# Fitting a nanobody to the strand edge and helices of YdiV

This site on YdiV, an anti-FlhC(2)FlhD(4) factor from Gammaproteobacteria, poses a mixed chemical problem. A strand offers backbone hydrogen bonds, aromatic and aliphatic side chains lie beside it, and basic residues border the patch. A nanobody has to accommodate all three in one pose. The structures here are computed, and every effect on binding comes from a calculation on the interface rather than from an experiment.

Target sequence: MELLKLHPSLVRNIEKRTENQLLVQSLVEACAGTPTQVYATGVRSRGEWQTLIKRGVAGGQGDFFASSQPLDTNVKKYSQRYSV

Starting nanobody: ELQLVESGGGLVQAGGSLTVSCAASGDGVGRATLGWSRQAPGKERELVAEIDAGGSTIYADTVKGRFTISRDNAKNTLYLQMNSLKPEDTAMYYCAAVLTVGDYARVHWGQGTQVTVSG

In silico complex, binder last:
């Protein structure tokens, strides 16, 4: 499996940046049917995450996922909420 | 590895009802946020509804009051009850699951089931 990682600068405030959304969608479409998956980095907010999922990214990484967890480290990681 | 299989799509008349289902299998399904998105020809995919592991739900404004998302954790099955269907609801409906470990999240999609609303 190969990953195409989206740089945080592309991801930042992507819900408000139509040109970045179109670029992400084009990358996802170009990778469709290949072993390459598009993966976002630097995800900081729910709005960014929801937009990335809408455009077809296979996954994401960033402070949004860690900062939404409860105080107990192990429980925090499993109780985090997400939008599809 | 999560697998998602949608079923229950079909042709229905405007004003009618339909339930679509998503059978989920694999480790971590009970922890996942599950949801439905849809895509009509020539349109962007849009979120329809989601339900987290604790049962909290979110709906798109275009379906509030008409659609109900639910999950049966014993059967690992996600449902979307669609009432008062309109031609505008015609789309391919996709089941999704988001699993997180640490600061990583992965999205898993099903193949989709077609819902067509006539009249």
């Amino acid at each position: 499996m190969e990953l195409l990682k989206l740089h945080p600068s592309l991801v930042r405030n992507i819900e408000k940046r139509t040109e970045n959304q179109l670029l992400v969608q084009s990358l996802v479409e170009a990778c469709a049917g290949t072993p390459t998956q598009v993966y976002a980095t630097g995800v900081r907010s729910r709005g960014e995450w929801q937009t990335l999922i809408k455009r077809g990214v296979a996954g994401g990484q960033g402070d949004f996922f860690a900062s939404s967890q409860p105080l107990d480290t192990n429980v925090k990681k499993y109780s985090q909420r997400y939008s599809v | 590895e999560l697998q998602l299989v949608e079923s229950g799509g079909g042709l229905v008349q405007a004003g009618g009802s339909l339930t679509v289902s998503c059978a989920a299998s694999g480790d971590g399904v009970g922890r996942a946020t599950l949801g439905w998105s849809r895509q009509a020809p020539g349109k962007e995919r849009e979120l329809v509804a989601e339900i987290d592991a604790g049962g909290s739900t979110i709906y798109a404004d275009t379906v509030k009051g008409r659609f109900t998302i639910s999950r049966d954790n014993a059967k690992n099955t996600l449902y979307l009850q669609m009432n008062s269907l309109k031609p505008e609801d015609t789309a391919m409906y996709y089941c999704a699951a988001v699993l997180t470990v640490g600061d990583y999240a992965r999205v898993h999609w099903g193949q989709g089931t077609q819902v067509t609303v006539s009249g």

Numbering is sequential along each chain and follows no antibody scheme. Each design mutates the template, meaning the best nanobody so far.

At the start, CDR3 residues Asp103, Ala105 and Val107 pair their backbones with target Gly62, Gly60 and Ala58, respectively. In the framework, Trp109 rests on target Ile53, and Glu44 forms salt bridges with target Lys54 and Arg55.

## The CDR loops

The first design combines Ile58Ala, Thr100Lys and Tyr104Phe. Ile58 in CDR2 grazes target Arg46, while in CDR3 Thr100 lies against target Phe65 and Tyr104 against target Tyr39 and Gln61. The combination is predicted to diminish binding and is dropped. The pose shifts and binder Ala58 has no steady partner, although Phe104 and Lys100 keep the old packing and the lysine adds a hydrogen bond to the backbone of target Phe65. No single mutation can be blamed.

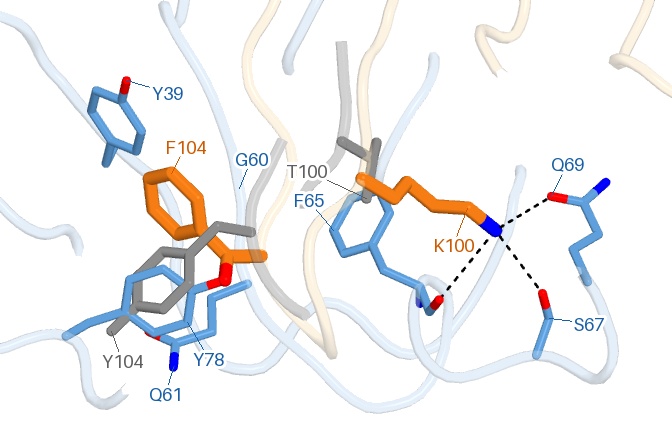
Tyr104Phe and Thr100Lys near target Tyr39, Gln61 and Phe65, with old side chains in gray, new ones in orange and target residues in blue. Each close-up shows one of several predicted models, with close polar atoms joined by dashes; the discussion ignores those that don't recur across predictions.

Thr33Phe in CDR1, Glu50Ser in CDR2 and Ala96Phe in CDR3 come next. Of the old residues, only Glu50 makes even a light contact, with target Arg46. Predicted binding diminishes sharply, and the template stays. The model finds no reliable pose, so contacts cannot explain the loss, though two new bulky rings might disturb the nanobody's own packing.

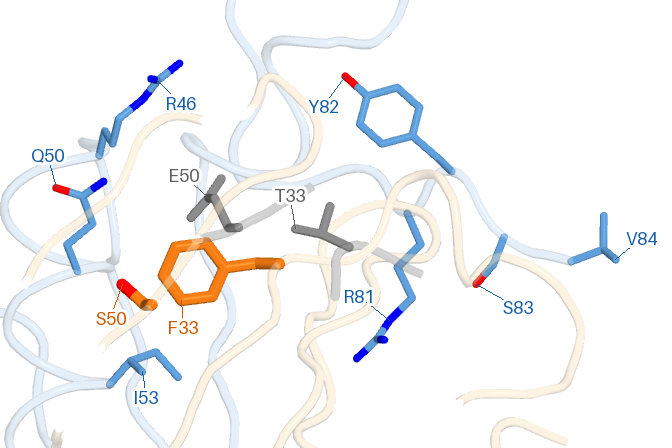
Thr33Phe and Glu50Ser, shown with target Arg46, Gln50, Ile53 and Tyr82.

## CDR3 along the target strand

Val107Leu lengthens a CDR3 side chain that sits against target Trp49 and Ala58. This mutation is predicted to boost binding, and the design becomes the template. In a shifted pose, Leu107 keeps the backbone hydrogen bond to target Ala58 and now meets target Ile53. The longer side chain probably reaches this hydrophobic part of the helix more easily.

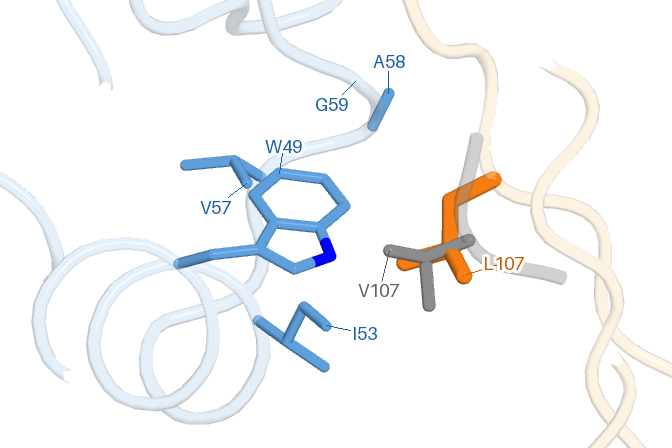
Val107Leu among target Trp49, Ile53 and Ala58.

Asp103Tyr replaces a CDR3 residue that lies against target Gln61 and hydrogen-bonds to it, while pairing with the backbone of target Gly62. Binding is predicted to diminish, so Asp103 stays. Tyr103 preserves the backbone pairing and covers target Gly62, Asp63 and Ala66, but gives up Gln61. The ring's packing apparently does not repay the loss of a carboxylate matched to an amide.

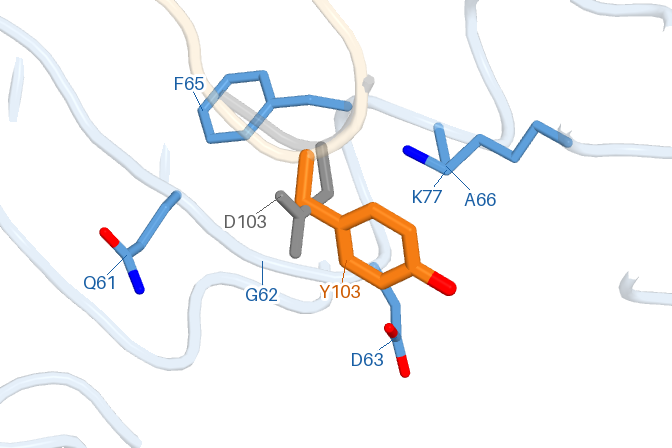
Asp103Tyr beside target Gln61, Gly62, Asp63 and Ala66.

Gly102Met adds a side chain where the CDR3 backbone hydrogen-bonds to target Gln69. Predicted binding is essentially unchanged, and the template keeps glycine. Met102 only brushes target Phe65, Ala66 and Gln69, the hydrogen bond disappears, and binder Asp103 lets go of target Gln61. The contacts do not explain why these losses cost so little.

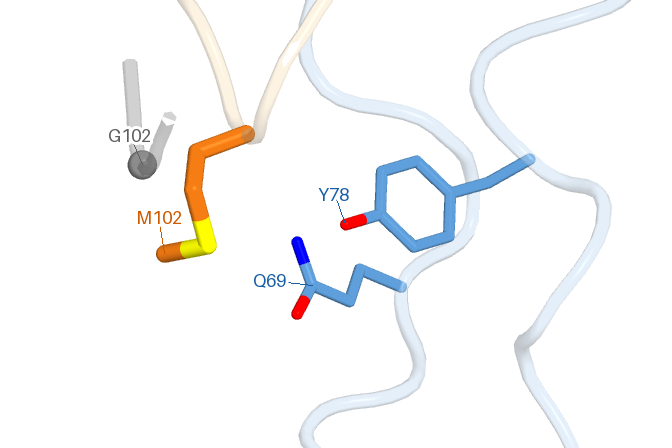
Gly102Met with target Gln69 and Tyr78.

## CDR2 and the middle of CDR3

One design joins Ile58Tyr, Val98Leu and Gly102Ser. In the template, Ile58 leans on target Arg46, CDR3 residue Val98 on target Trp49, and Gly102 bonds to target Gln69. Together the mutations are predicted to diminish binding, and none is kept. Tyr58 moves to target Gln50, Leu98 touches target Trp49 and Phe65, and Ser102 skims target Phe65 and Ala66. Ser102 lacks the bond to target Gln69, but Met102 loses it without penalty, so the cause may lie elsewhere.

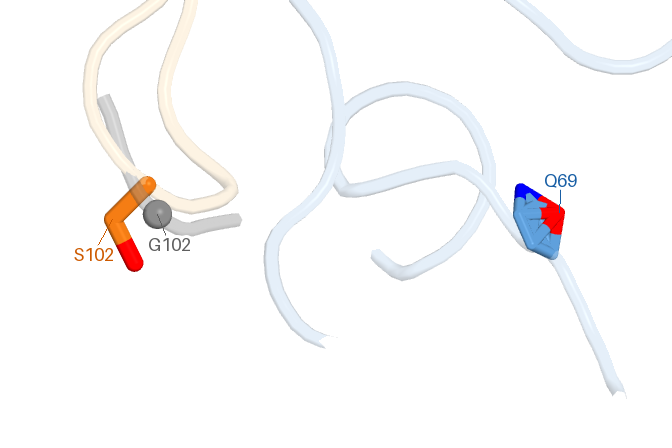
Gly102Ser next to target Gln69.

Another joins Ile58Glu, Tyr104Trp and Arg106His. Ile58 contacts target Arg46, Tyr104 lies on target Tyr39 and Gln61 with a hydrogen bond to the former, and Arg106 grazes target Tyr39, Ala58 and Gly59. This set is predicted to boost binding, and all three enter the template. Trp104 spreads over target Lys5, Tyr39, Thr41, Gly60 and Gln61. His106 packs against target Tyr39 and hydrogen-bonds to it, while Glu58 only just reaches target Arg46. Broader coverage of the strands may outweigh what is lost: binder Thr100 leaves target Phe65, and binder Asp103 loses its hydrogen bonds to target Gln61 and Gly62. The credit belongs to the set as a whole.

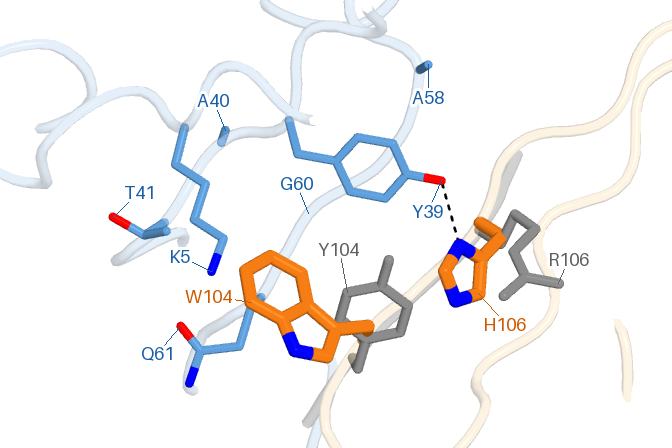
Tyr104Trp and Arg106His with target Lys5, Tyr39, Thr41, Gly60 and Gln61.

Glu50Gln neutralizes a CDR2 residue that now forms a salt bridge with target Arg46. The prediction hardly moves, and Glu50 remains. The pose shifts, leaving binder Gln50 in faint contact with the arginine. The salt bridge seems to add little, as is common when water competes for both charges.

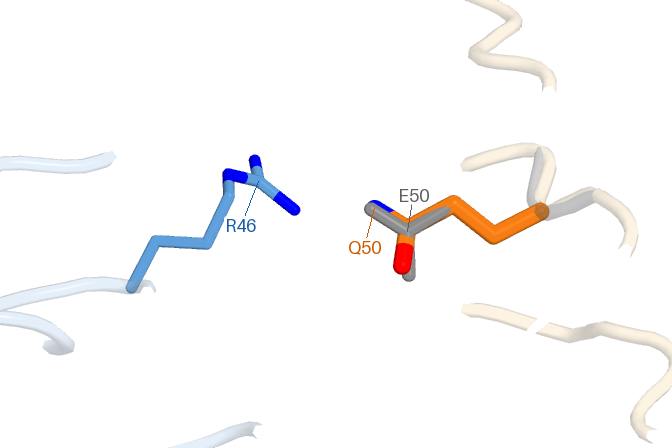
Glu50Gln near target Arg46, with the old binder laid onto the new pose.

Trp104Thr removes the indole that spans target Lys5, Tyr39, Thr41, Gly60 and Gln61. Predicted binding holds about level, and the template retains tryptophan. Thr104 still touches target Tyr39 and Gln61, and both it and binder Asp103 gain hydrogen bonds to that glutamine. Polar contacts may therefore stand in for a large ring here.

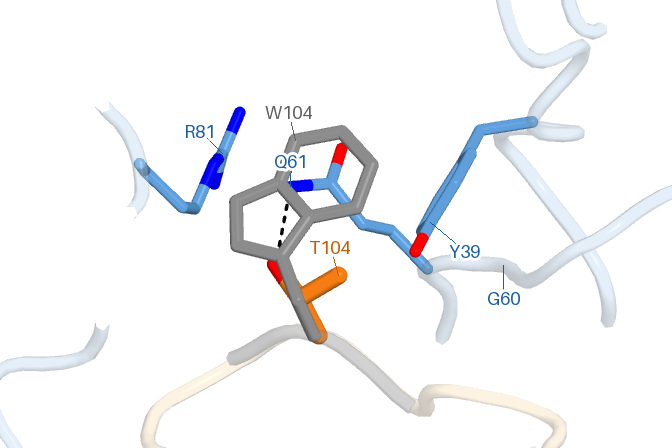
Trp104Thr by target Tyr39, Gly60 and Gln61, with the old binder laid onto the new pose.

Thr100Lys, Trp104Gly and His106Arg change CDR3 together. Thr100 has no steady partner at this stage, Trp104 covers the target strands, and His106 bonds to target Tyr39. The design is predicted to diminish binding greatly and is set aside. No dependable pose emerges. Removing both rings that meet target Tyr39 is a plausible cause, but the three effects cannot be separated.

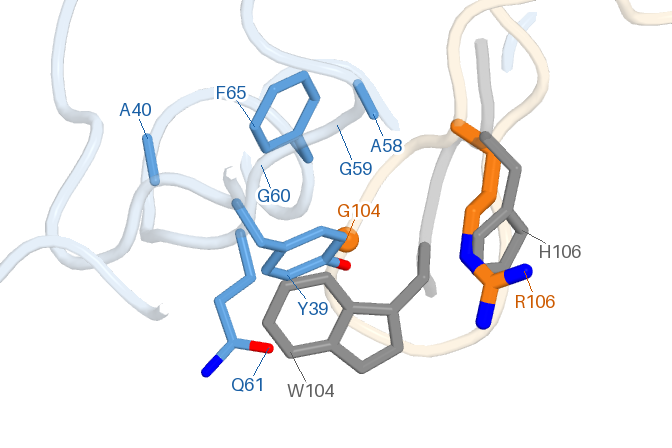
Trp104Gly and His106Arg with target Tyr39, Gly59, Gly60 and Gln61.

## Around target Trp49, Ile53 and Phe65

Ala105Gly deletes a methyl group that touches target Phe65, at a CDR3 position paired with the backbone of target Gly60. The result is a predicted boost in binding, and Gly105 joins the template. The backbone bond survives, binder Thr100 returns to target Phe65, binder Asp103 regains its hydrogen bond to target Gln61, and binder Glu44 settles against target Lys54. Binder Trp104 withdraws from target Thr41 and Gly60. Even a methyl may crowd this spot enough to alter how the loop sits.

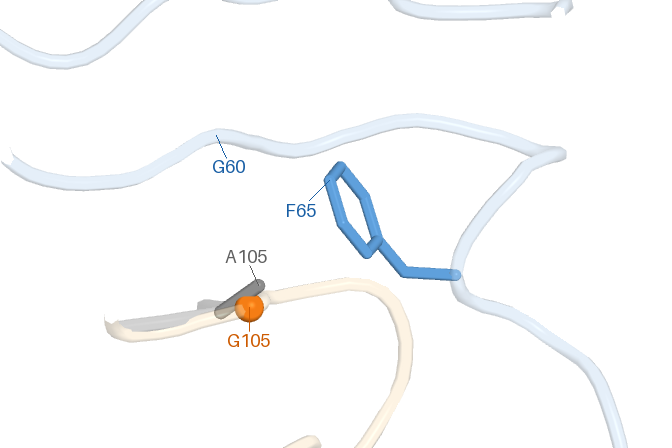
Ala105Gly at target Gly60 and Phe65, with the old binder laid onto the new pose.

Val98Ala trims the CDR3 side chain resting on target Trp49. Binding is predicted to diminish steeply, so valine stays. Ala98 makes no lasting contact, and binder Leu107 picks up target Trp49 and Ala58 without rescuing the design. Covering that indole from position 98 appears to be a major hydrophobic contribution.

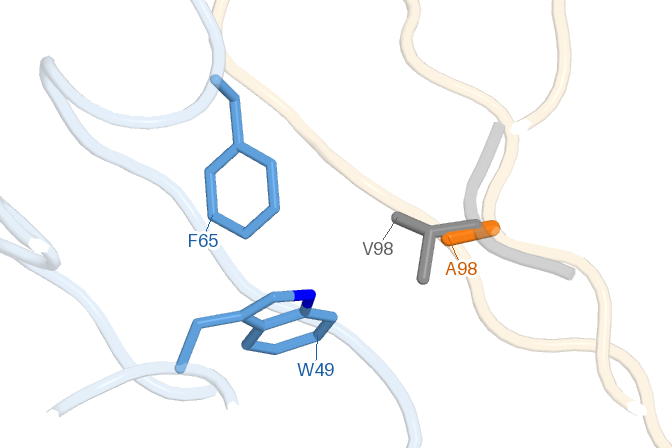
Val98Ala beside target Trp49 and Phe65.

Gly105Ser places a small polar side chain on a residue whose only contact is its backbone bond to target Gly60. This is predicted to diminish binding and is not carried forward. Ser105 keeps the bond and touches target Phe65, but binder Thr100 loses that ring and binder Asp103 trades its packing and side-chain bond with target Gln61 for a backbone bond. The pattern resembles that of alanine, again suggesting crowding.

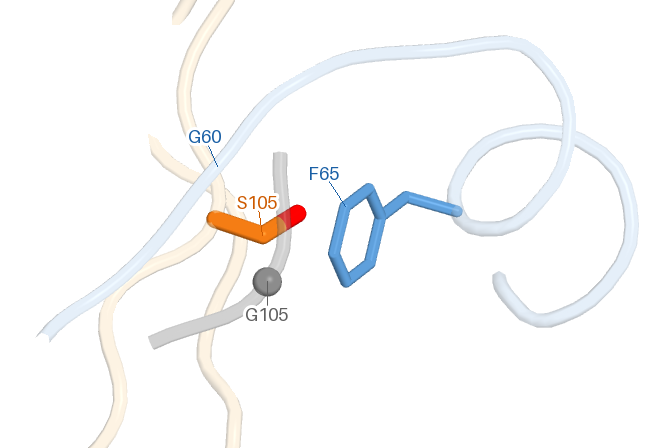
Gly105Ser at target Gly60 and Phe65.

Gly105Tyr puts an aromatic ring at the same position opposite target Gly60. Predicted binding diminishes by a wide margin, and the template stands. Tyr105 retains the pairing, packs against target Phe65 and bonds to its backbone. However, the pose shifts, and binder Leu47, Glu58 and Val98 part from target Gln50, Arg46 and Trp49, respectively. The ring seems to gain its local contacts by prying away other parts of the interface.

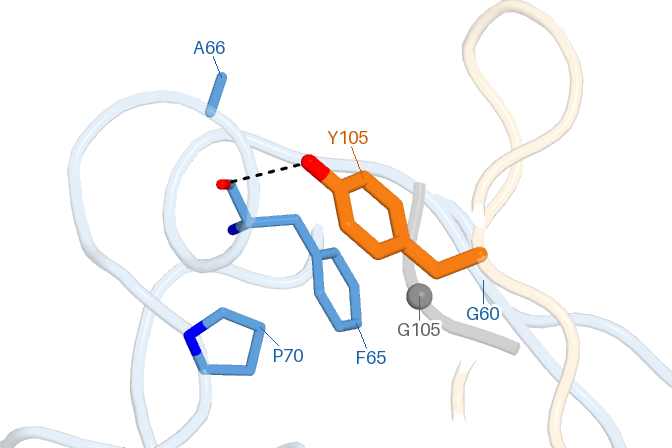
Gly105Tyr with target Gly60, Phe65, Ala66 and Pro70.

Leu107Val restores the starting residue where leucine touches target Ile53 and pairs with target Ala58. The reversal is predicted to diminish binding, so leucine is retained. Val107 keeps the backbone bond but falls back onto target Trp49 and Ala58, and binder Trp104 loses target Lys5. Leucine is thus preferred in two backgrounds, which supports the idea that reaching the isoleucine matters.

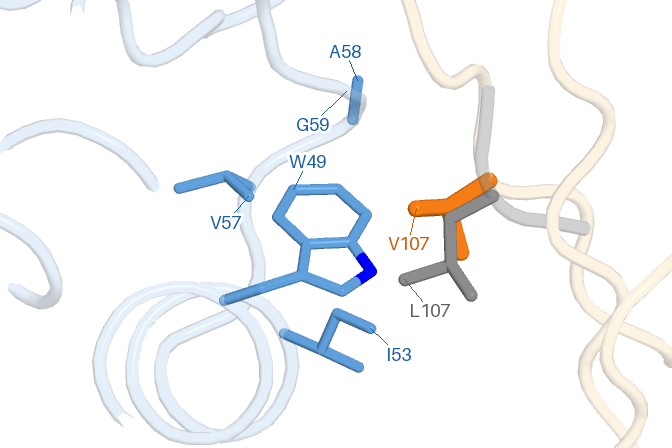
Leu107Val among target Trp49, Ile53 and Ala58.

Thr100Val swaps a hydroxyl for a methyl in a CDR3 residue lying against target Phe65 and Gln69. No appreciable change in binding is predicted, and threonine stays. Val100 makes the same contacts, so the shared branched shape probably matters more than the hydroxyl.

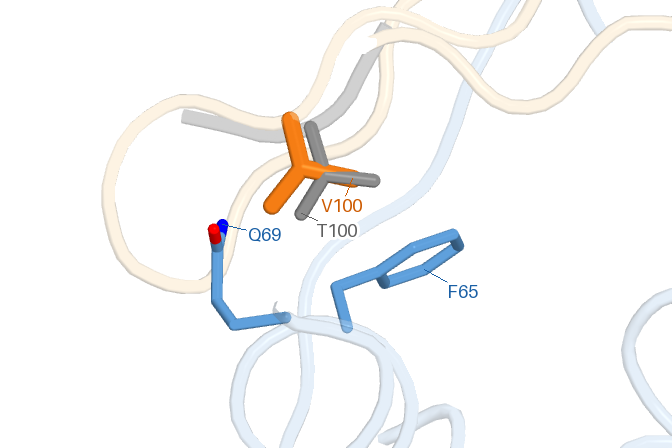
Thr100Val against target Phe65 and Gln69.

## The whole interface

The best design is the template produced by Ala105Gly, which also carries Ile58Glu, Tyr104Trp, Arg106His and Val107Leu. Its interface is modelled with confidence, and it is predicted to bind far better than the starting nanobody.

Final nanobody: ELQLVESGGGLVQAGGSLTVSCAASGDGVGRATLGWSRQAPGKERELVAEIDAGGSTEYADTVKGRFTISRDNAKNTLYLQMNSLKPEDTAMYYCAAVLTVGDWGHLHWGQGTQVTVSG

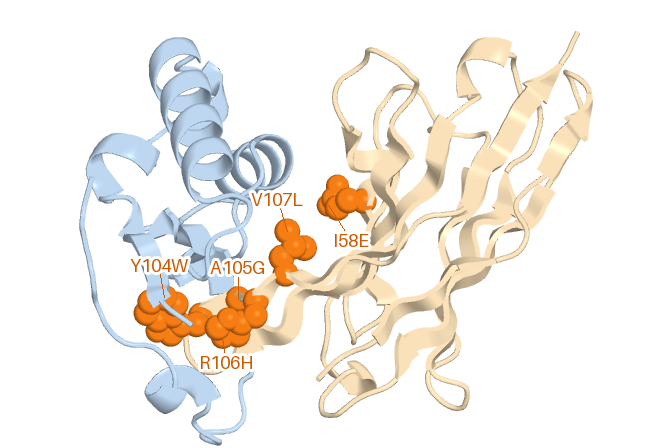
The final complex, with the target in pale blue, the binder in pale orange and side chains that differ from the start as orange spheres.

The predictions favor a CDR3 whose backbone pairs with target Gly62, Gly60 and Ala58 through positions 103, 105 and 107, with glycine at 105. Beside that pairing they favor aliphatic cover for the target helix, with valine at 98 on target Trp49 and leucine at 107 on target Ile53. Aspartate at 103 suits target Gln61, and either threonine or valine at 100 suits target Phe65.

Near target Tyr39, tryptophan and threonine serve about equally at 104. Histidine at 106 and glutamate at 58 are supported only as part of a combination. Binder Glu44 and Glu50 meet the target's basic residues, although the first is untested and the charge of the second appears dispensable.

The predictions argue against adding a side chain at 105, especially a large one, shortening 98 or 107, and placing tyrosine at 103. They also suggest caution about removing the rings at 104 and 106 together or adding bulk at 33 and 96, both tried only alongside other mutations.